Minibinder swaps against a LLaBIII-type specificity domain protein

The target is a bacterial Type ISP restriction-modification enzyme LLaBIII C-terminal specificity domain-containing protein, possibly just one domain of it.

Target sequence: MKIDFPRIPFTSDYSLFKKISELGQKLSDFHLSYENIINKPISKYPVISKNDTIEKVYYDDVQQRVYINKEKYFTNVTPELWNYHIGGYQILKKYLDWRKGRIMDFDKYYCQMITAIAKTIELQNKIDEIYNKIEENVIEF

Starting binder and first reference: SMKRTIQYLRDGALAFLLYRIARIMKKEGNEEGSAAARRYADALANKKKPDISIQEVMDLVFEQ

Folding the sequences together gives this model.
């Protein structure tokens, strides 16, 4: 055993190391099981109507729906998903805004993107928890 | 180094999403946006500094 007395207790460092290792494994598992993740969409495009045109994008935070017109929407879009940004882009909103005037025939791709963002948020939240503990020096004695 | 490891994990999570975006862009015929997103994701996955900004990537993704 080492004689050196580290400032950070071994048990706290080891516990954090294990959590980081578990997150790395989970990220690897996401990459390896990518098709399984994508094939279980968390959002649906349920309404059947003649109007599939993307007219006005509206987010209903009470029902957690993203409307593309007055009739049709995607379900289970939480505020956390809706507000997810990469750089300066609100991904879920910008994707639809850029396609205004088009017929929504890519609903499967949009649901896949929603699912991918949800999994990314799950990982980032766990990573942020560990980072916050480091900043708070919770692992130091 | 623990902070560096945390940053690699955050970058890895973003790379996962960018690879999915790249695949979607390819299926929609936006080859330029697809290639840009994959290029950025590859840099992150290899623990390298990307040679374009995330803003430039997302401009290409959405400007097709």
């Amino acid at each position: 055993m080492k004689i050196d007395f580290p400032r950070i207790p071994f048990t706290s460092d080891y516990s954090l190391f294990k959590k980081i290792s578990e997150l790395g494994q989970k990220l690897s598992d996401f990459h390896l099981s990518y098709e399984n993740i994508i094939n279980k969409p968390i959002s649906k495009y349920p309404v059947i109507s003649k109007n599939d045109t993307i007219e006005k994008v509206y987010y209903d935070d009470v029902q957690q729906r993203v409307y593309i017109n007055k009739e049709k929407y995607f379900t289970n879009v939480t505020p956390e998903l809706w507000n997810y940004h990469i750089g300066g882009y609100q991904i879920l909103k910008k994707y639809l805004d850029w396609r205004k005037g088009r017929i929504m025939d890519f609903d499967k791709y949009y649901c896949q993107m929603i699912t991918a963002i949800a999994k990314t948020i799950e990982l980032q939240n766990k990573i942020d928890e560990i980072y916050n503990k480091i900043e708070e020096n919770v692992i130091e004695f | 180094s623990m902070k560096r490891t945390i940053q690699y994990l955050r970058d890895g999570a973003l790379a996962f999403l960018l690879y999915r975006i790249a695949r979607i862009m390819k299926k929609e015929g936006n080859e330029e946006g697809s290639a840009a997103a994959r290029r950025y994701a590859d840099a992150l996955a290899n623990k390298k500094k990307p040679d374009i900004s995330i803003q430039e990537v997302m401009d290409l993704v959405f400007e097709q």

Nothing here is measured; every structure and outcome is a prediction.

Mutant 1. With L18I+R23I+M58Y, the modelled complex seems far more loosely bound than the reference. On the binder's first helix, position 18 loses a marginal contact with target I86, and position 23 its salt bridge to target E35. On the third helix, Y58 keeps methionine's contacts with target I86 and Y89 and adds I91. The loss cannot be assigned to one swap.

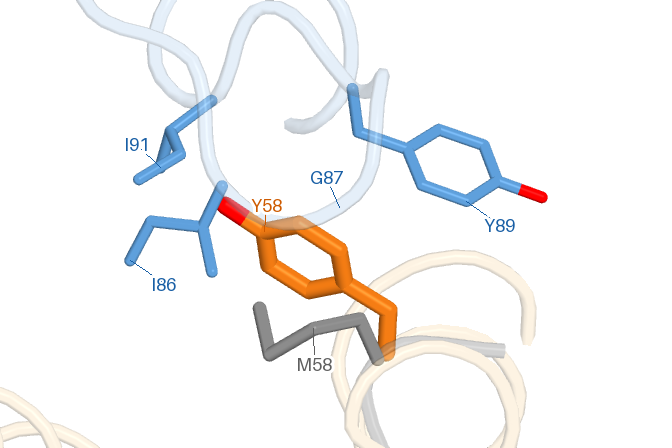
M58Y beside target I86, Y89 and I91, with the old side chain gray, the new one orange and target residues blue. Here and below, any dashes link polar atoms that lie close in one sampled model; the text follows the consensus of the predictions, so the two can differ.

Mutant 2. In the A13G+L17Q variant, the predicted bond with the target is much weaker than in the reference. Glycine gives up alanine's contact with target L123. Binder L17 sits among target Y84, I86, A116, I117 and T120; glutamine hydrogen-bonds to T120 and the A116 backbone but leaves Y84 and I86. Both a polar group in this greasy pocket and a helix-loosening glycine could be costly.

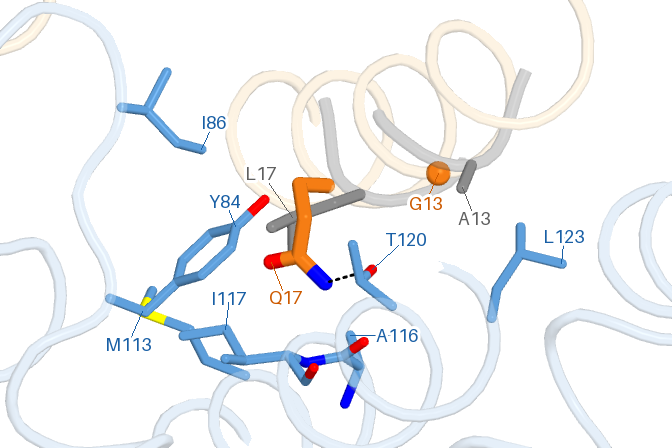
A13G+L17Q with target Y84, I86, A116, T120 and L123.

Mutant 3. This binder carries E63F and is predicted to roughly match the reference in binding. Position 63, in the binder's tail, rests against target W98 as either glutamate or phenylalanine. The ring finds no further partner, which may be why it adds nothing.

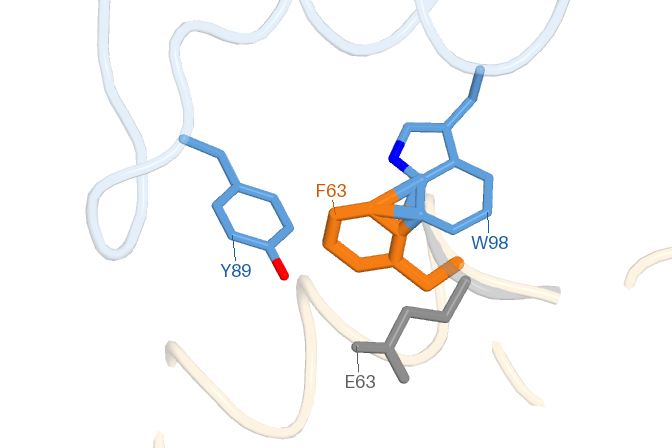
E63F near target Y89 and W98.

Mutant 4. For F16N+I24Y, the predicted interface is about as good as the reference's. Asparagine keeps target F30 and hydrogen-bonds to H31, but drops phenylalanine's contacts with Y34 and A116. Tyrosine keeps target Y109 and loses Y95 and M113. New contacts from binder I21 to target M113 and binder M25 to target W98 may compensate.

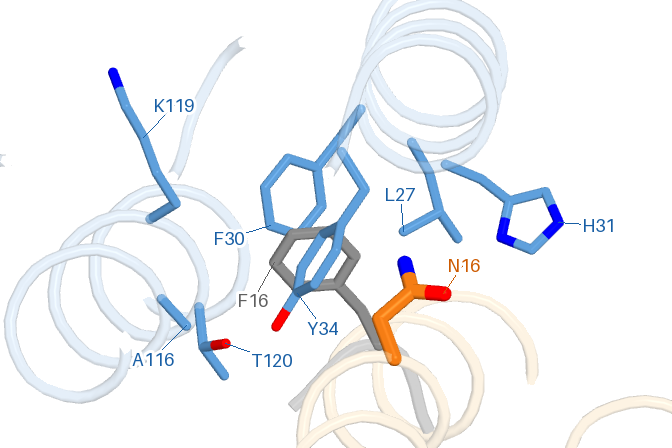
F16N with target F30, H31, Y34 and A116.

Mutant 5. Given Q55M+M58Y+F62M, predicted affinity falls steeply. All three swaps lie on the binder's third helix. In the reference, Q55 only grazes the target, M58 lies against target I86 and Y89, and F62 nestles among target Y89, I91, K94 and Y95. The mutant has no reliable placement, so its contacts cannot explain the drop.

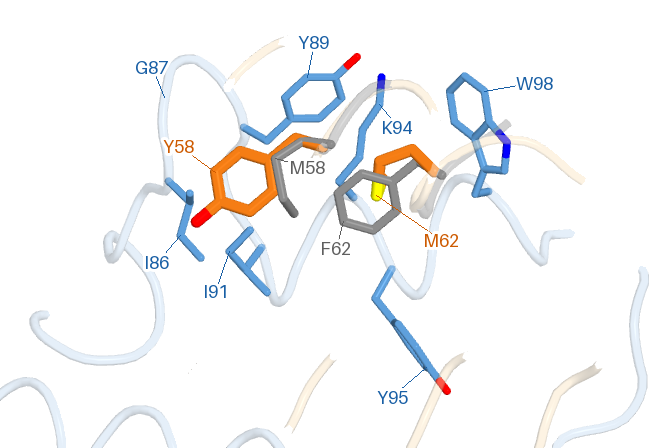
M58Y+F62M laid onto the reference pose, with target I86, Y89, I91, K94 and Y95.

Mutant 6. The binder with L17W+Q55R is a much weaker predicted hit than the reference. Tryptophan keeps target I86 and I117 and reaches I91, but loses Y84, A116 and T120, suggesting that it is too large for leucine's seat. R55 gains a hydrogen bond to the backbone of target G87 and leans on Y89, without rescuing the pair.

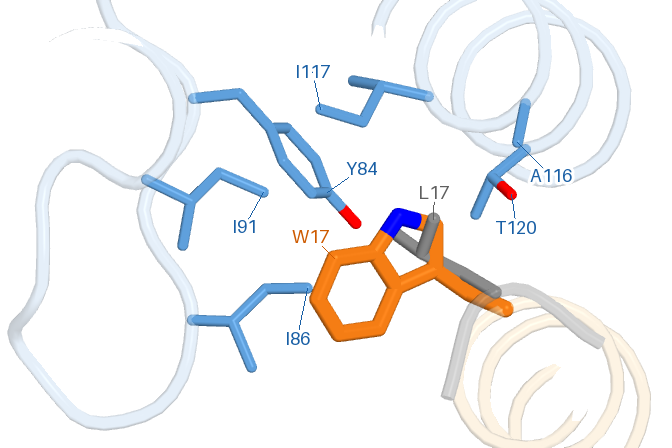
L17W among target Y84, I86, I91, A116, I117 and T120.

Mutant 7. With L17Y, the modelled complex seems far more loosely bound, and no dependable pose emerges. This swap stands alone, so the loss belongs to binder position 17. The pocket around target I86, A116 and I117 probably suits a compact aliphatic side chain better than a rigid ring with a hydroxyl.

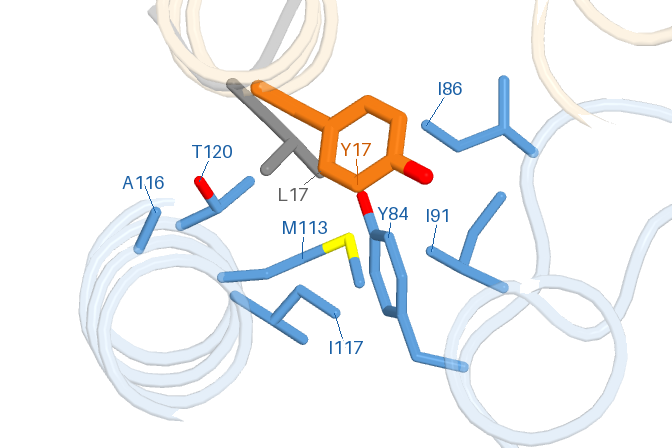
L17Y laid onto the reference pose, with target Y84, I86, A116, I117 and T120.

Mutant 8. In the M2D+K3F+F62Y variant, predicted binding is much weaker than in the reference. Aspartate brings charge to a nonpolar patch, keeping target I20 but losing L16 and I134. Position 3 trades a salt bridge to target E135 for contact with Y131. Y62 retains the ring's neighbors, while its backbone hydrogen bond to target W98 gives way to a bond with the I91 backbone. Any of these could contribute.

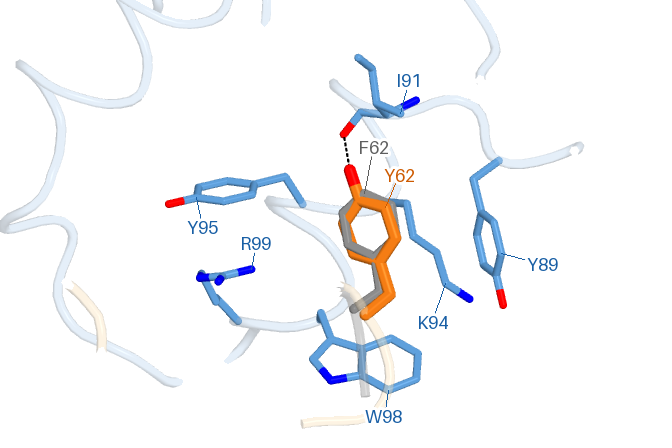
F62Y with target Y89, I91, K94, Y95 and W98.

Mutant 9. Carrying M25L+E28L, the binder is expected to perform about as well as the reference. Position 25 stays at the fringe of target Y95. L28 keeps target Y109 but gives up glutamate's hydrogen bond to Y95 and salt bridge to R99. Those polar links seem dispensable here, though new contacts elsewhere may offset their loss.

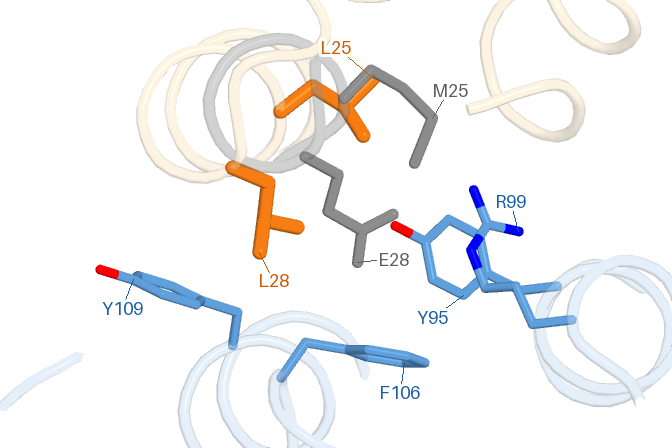
M25L+E28L near target Y95, R99 and Y109.

Mutant 10. For L9H+L17F, the predicted interface is far poorer than the reference's. Histidine keeps target I127 and exchanges L23 for G24 and L27, putting a polar ring on a nonpolar surface. Phenylalanine holds only target I86 and I117 from leucine's pocket. This fits a poor match for rings at binder position 17, although L9H may share the blame.

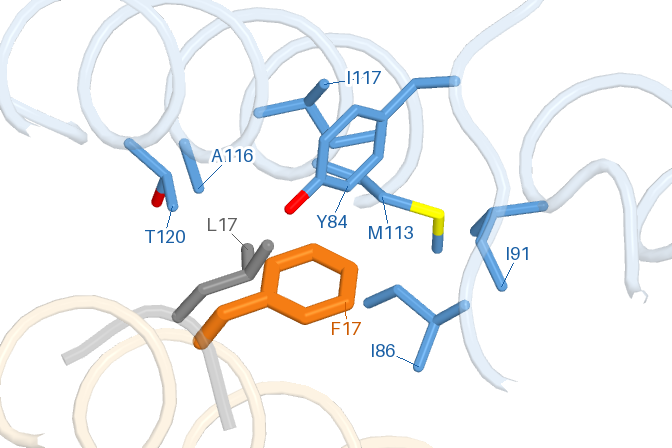
L17F with target Y84, I86, A116, I117 and T120.

Mutant 11. Given F16Y+L17P+F62L, affinity is predicted to drop sharply. Y16 adds hydrogen bonds to the backbone of target F30 and H31 but leaves A116. P17 touches only target I86, and proline tends to disrupt helices. L62 keeps target Y89 and K94 but loses I91 and Y95. Thinner packing at both binder sites is a plausible cause.

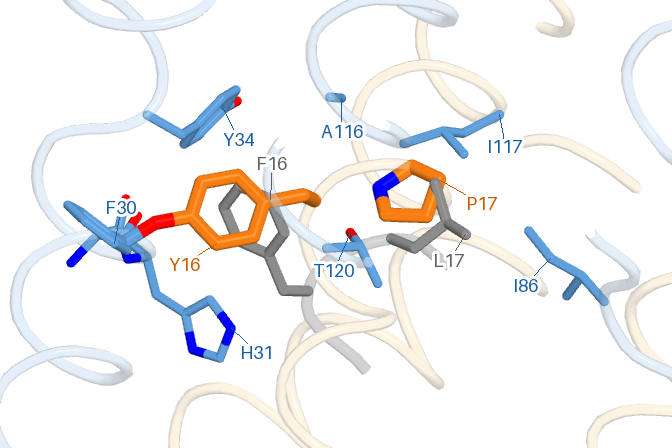
F16Y+L17P with target F30, H31, Y34, I86 and A116.

Mutant 12. The binder with I21T+E63Q is a far weaker predicted hit than the reference. Threonine loses isoleucine's faint contact with target I86, while glutamine stays against target W98. These small changes do not explain the result. The tolerance of E63F casts suspicion on I21T without isolating it.

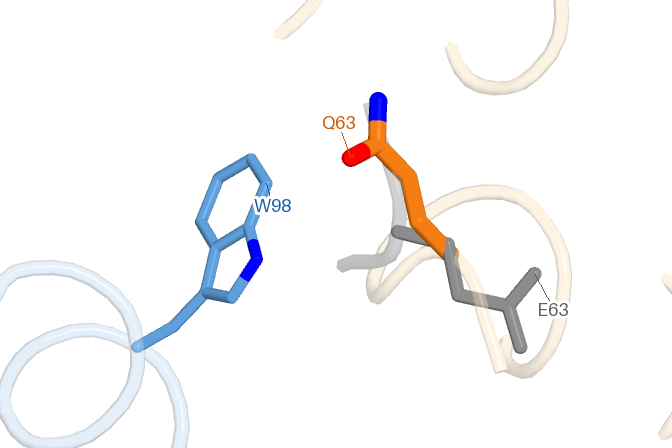
E63Q beside target W98.

Mutant 13. With M58I, the modelled complex seems much more loosely bound. Isoleucine still meets target I86 and Y89, but binder F62 loses target Y89 and binder R20 loses its hydrogen bond to target Y34. Methionine's long, flexible chain may seat the third helix better than a branched or bulky one, which also fits both M58Y mutants.

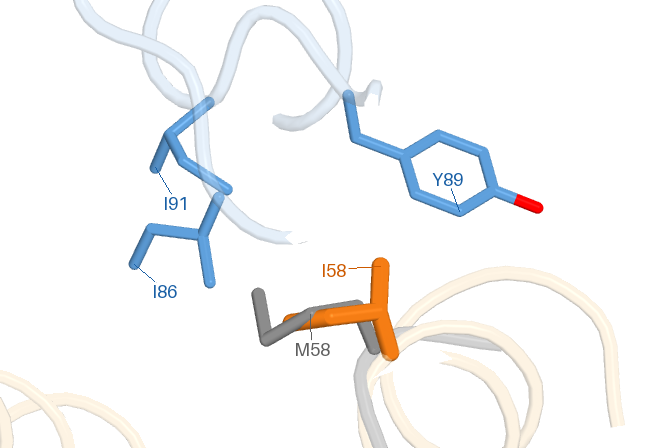
M58I with target I86, Y89 and I91.

Mutant 14. In the R23Y+D59Y variant, the predicted bond with the target is stronger than in the reference. Y23 replaces the salt bridge to target E35 with packing and a hydrogen bond to Y34, and binder F16 gains target I37. Y59 loses aspartate's hydrogen bond and only brushes target Y89. The aromatic pairing is the likelier benefit, though neither swap appears alone. Both carry forward into the new reference.

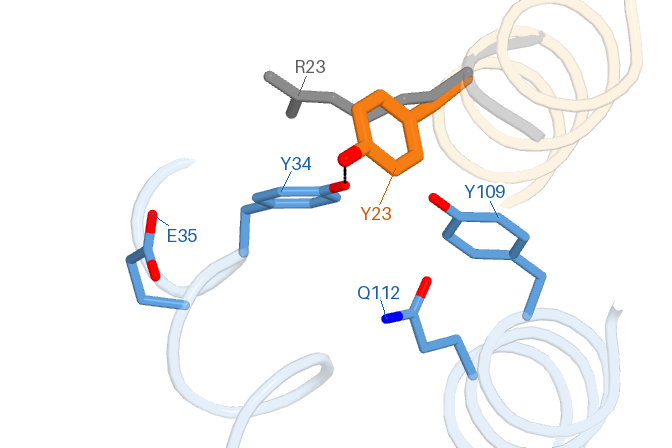
R23Y near target Y34 and E35.

Mutant 15. Carrying M2L+R10L+M25F, the binder is predicted to outperform the reference. Position 2 moves from target L16 and I20 to I134. L10 keeps target I127 without arginine's salt bridge to D128. F25 keeps target Y95 and adds M113, which binder F62 now also reaches. Better nonpolar packing may explain the gain, and all three swaps join the reference.

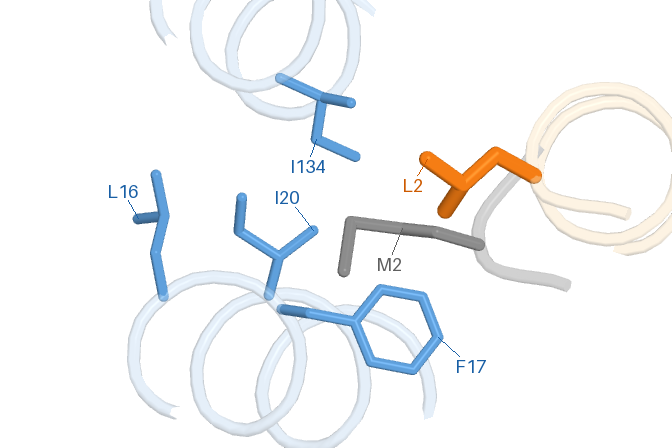
M2L with target L16, I20 and I134.

Mutant 16. For L9F, the predicted interface is poorer than the reference's. Leucine here touches target I127, and phenylalanine adds L23, G24 and L27. Farther along the helix, however, binder F16, R20 and I24 lose target K119, I37 and Q112, respectively. A ring at position 9 may shift the helix, so more local contact need not help.

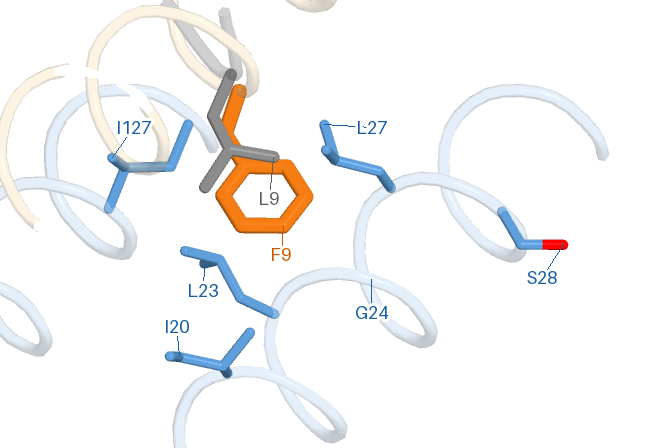
L9F among target L23, G24, L27 and I127.

Mutant 17. Given R20V, predicted affinity rises. Valine keeps target Y34 and A116 and exchanges I37 for I38. Binder F16 gains target Y34, A15 meets target H31, and the G12 backbone hydrogen-bonds to that histidine. A small, uncharged side chain probably lets the helix settle into this largely nonpolar groove. The swap is kept in the reference.

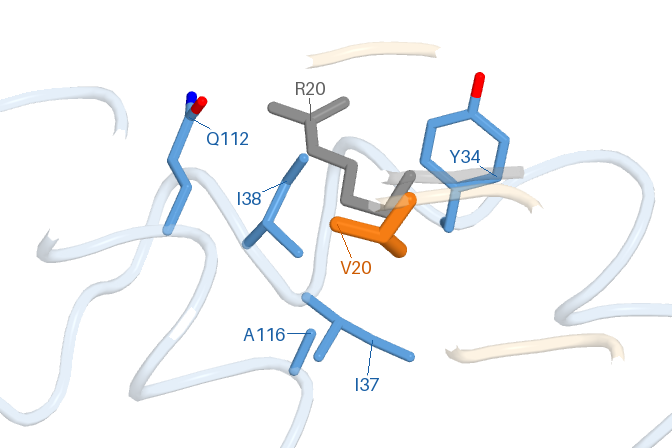
R20V with target Y34, I37, I38 and A116.

Mutant 18. The binder with L14R is a weaker predicted hit than the reference. Leucine lies against target I86, whereas arginine leaves it and only skims Q124. Binder I6 also loses target I127. Trading nonpolar contact for a charge with no firm partner is the likely cost, and L14 stays.

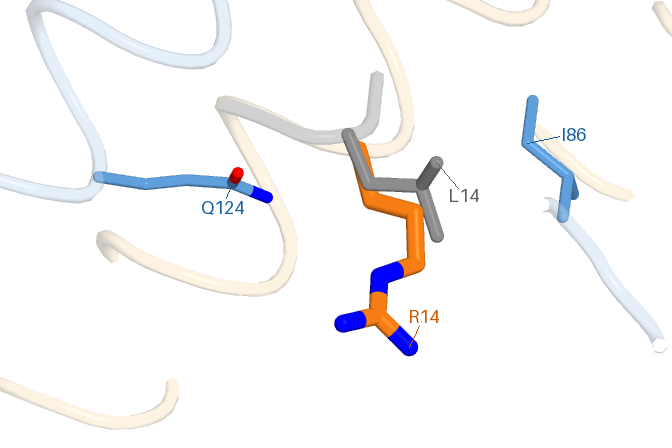
L14R near target I86 and Q124.

The best design overall is mutant 17, which carries M2L+R10L+R20V+R23Y+M25F+D59Y. It has a confidently modelled interface and is predicted to bind far better than the start.

Final binder: SLKRTIQYLLDGALAFLLYVIAYIFKKEGNEEGSAAARRYADALANKKKPDISIQEVMYLVFEQ

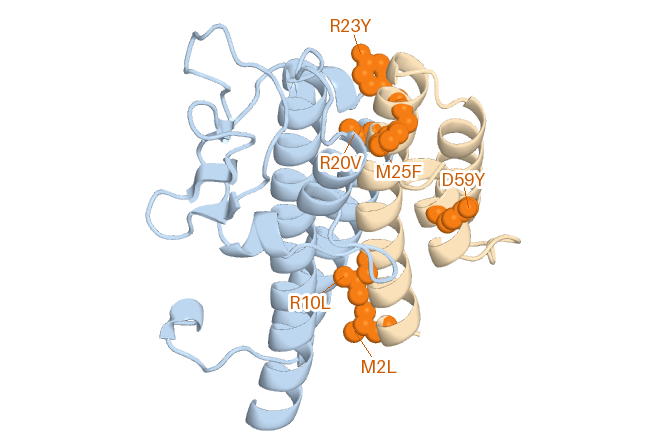
The whole final complex, with the target pale blue, the binder pale orange and side chains that differ from the start as orange spheres.

The predictions favor a largely nonpolar first helix with side chains sized to their sites. The clearest preference is for binder L17 among target Y84, I86, A116, I117 and T120. Every mutant that replaces it fares far worse, although only tyrosine is tried alone. Single swaps also favor leucine over phenylalanine at binder position 9 by target I127, leucine over arginine at 14 by target I86, and valine over arginine at 20 by target Y34 and I38. Binder L2, L10, Y23 and F25 suit the modelled interface, with support only from combined swaps.

On the third helix, the predictions favor flexible M58 against target I86 and Y89. F62, beside target I91 and Y95, is worth keeping, though its replacements all come with other swaps. Binder positions 16, 24, 28 and 63 tolerate some change, and the starting salt bridges to target E35 and D128 appear expendable. The things to avoid are rings at binder positions 9 and 17, polar residues or proline at 17, arginine at 14 or 20, and branched or bulky replacements at 58.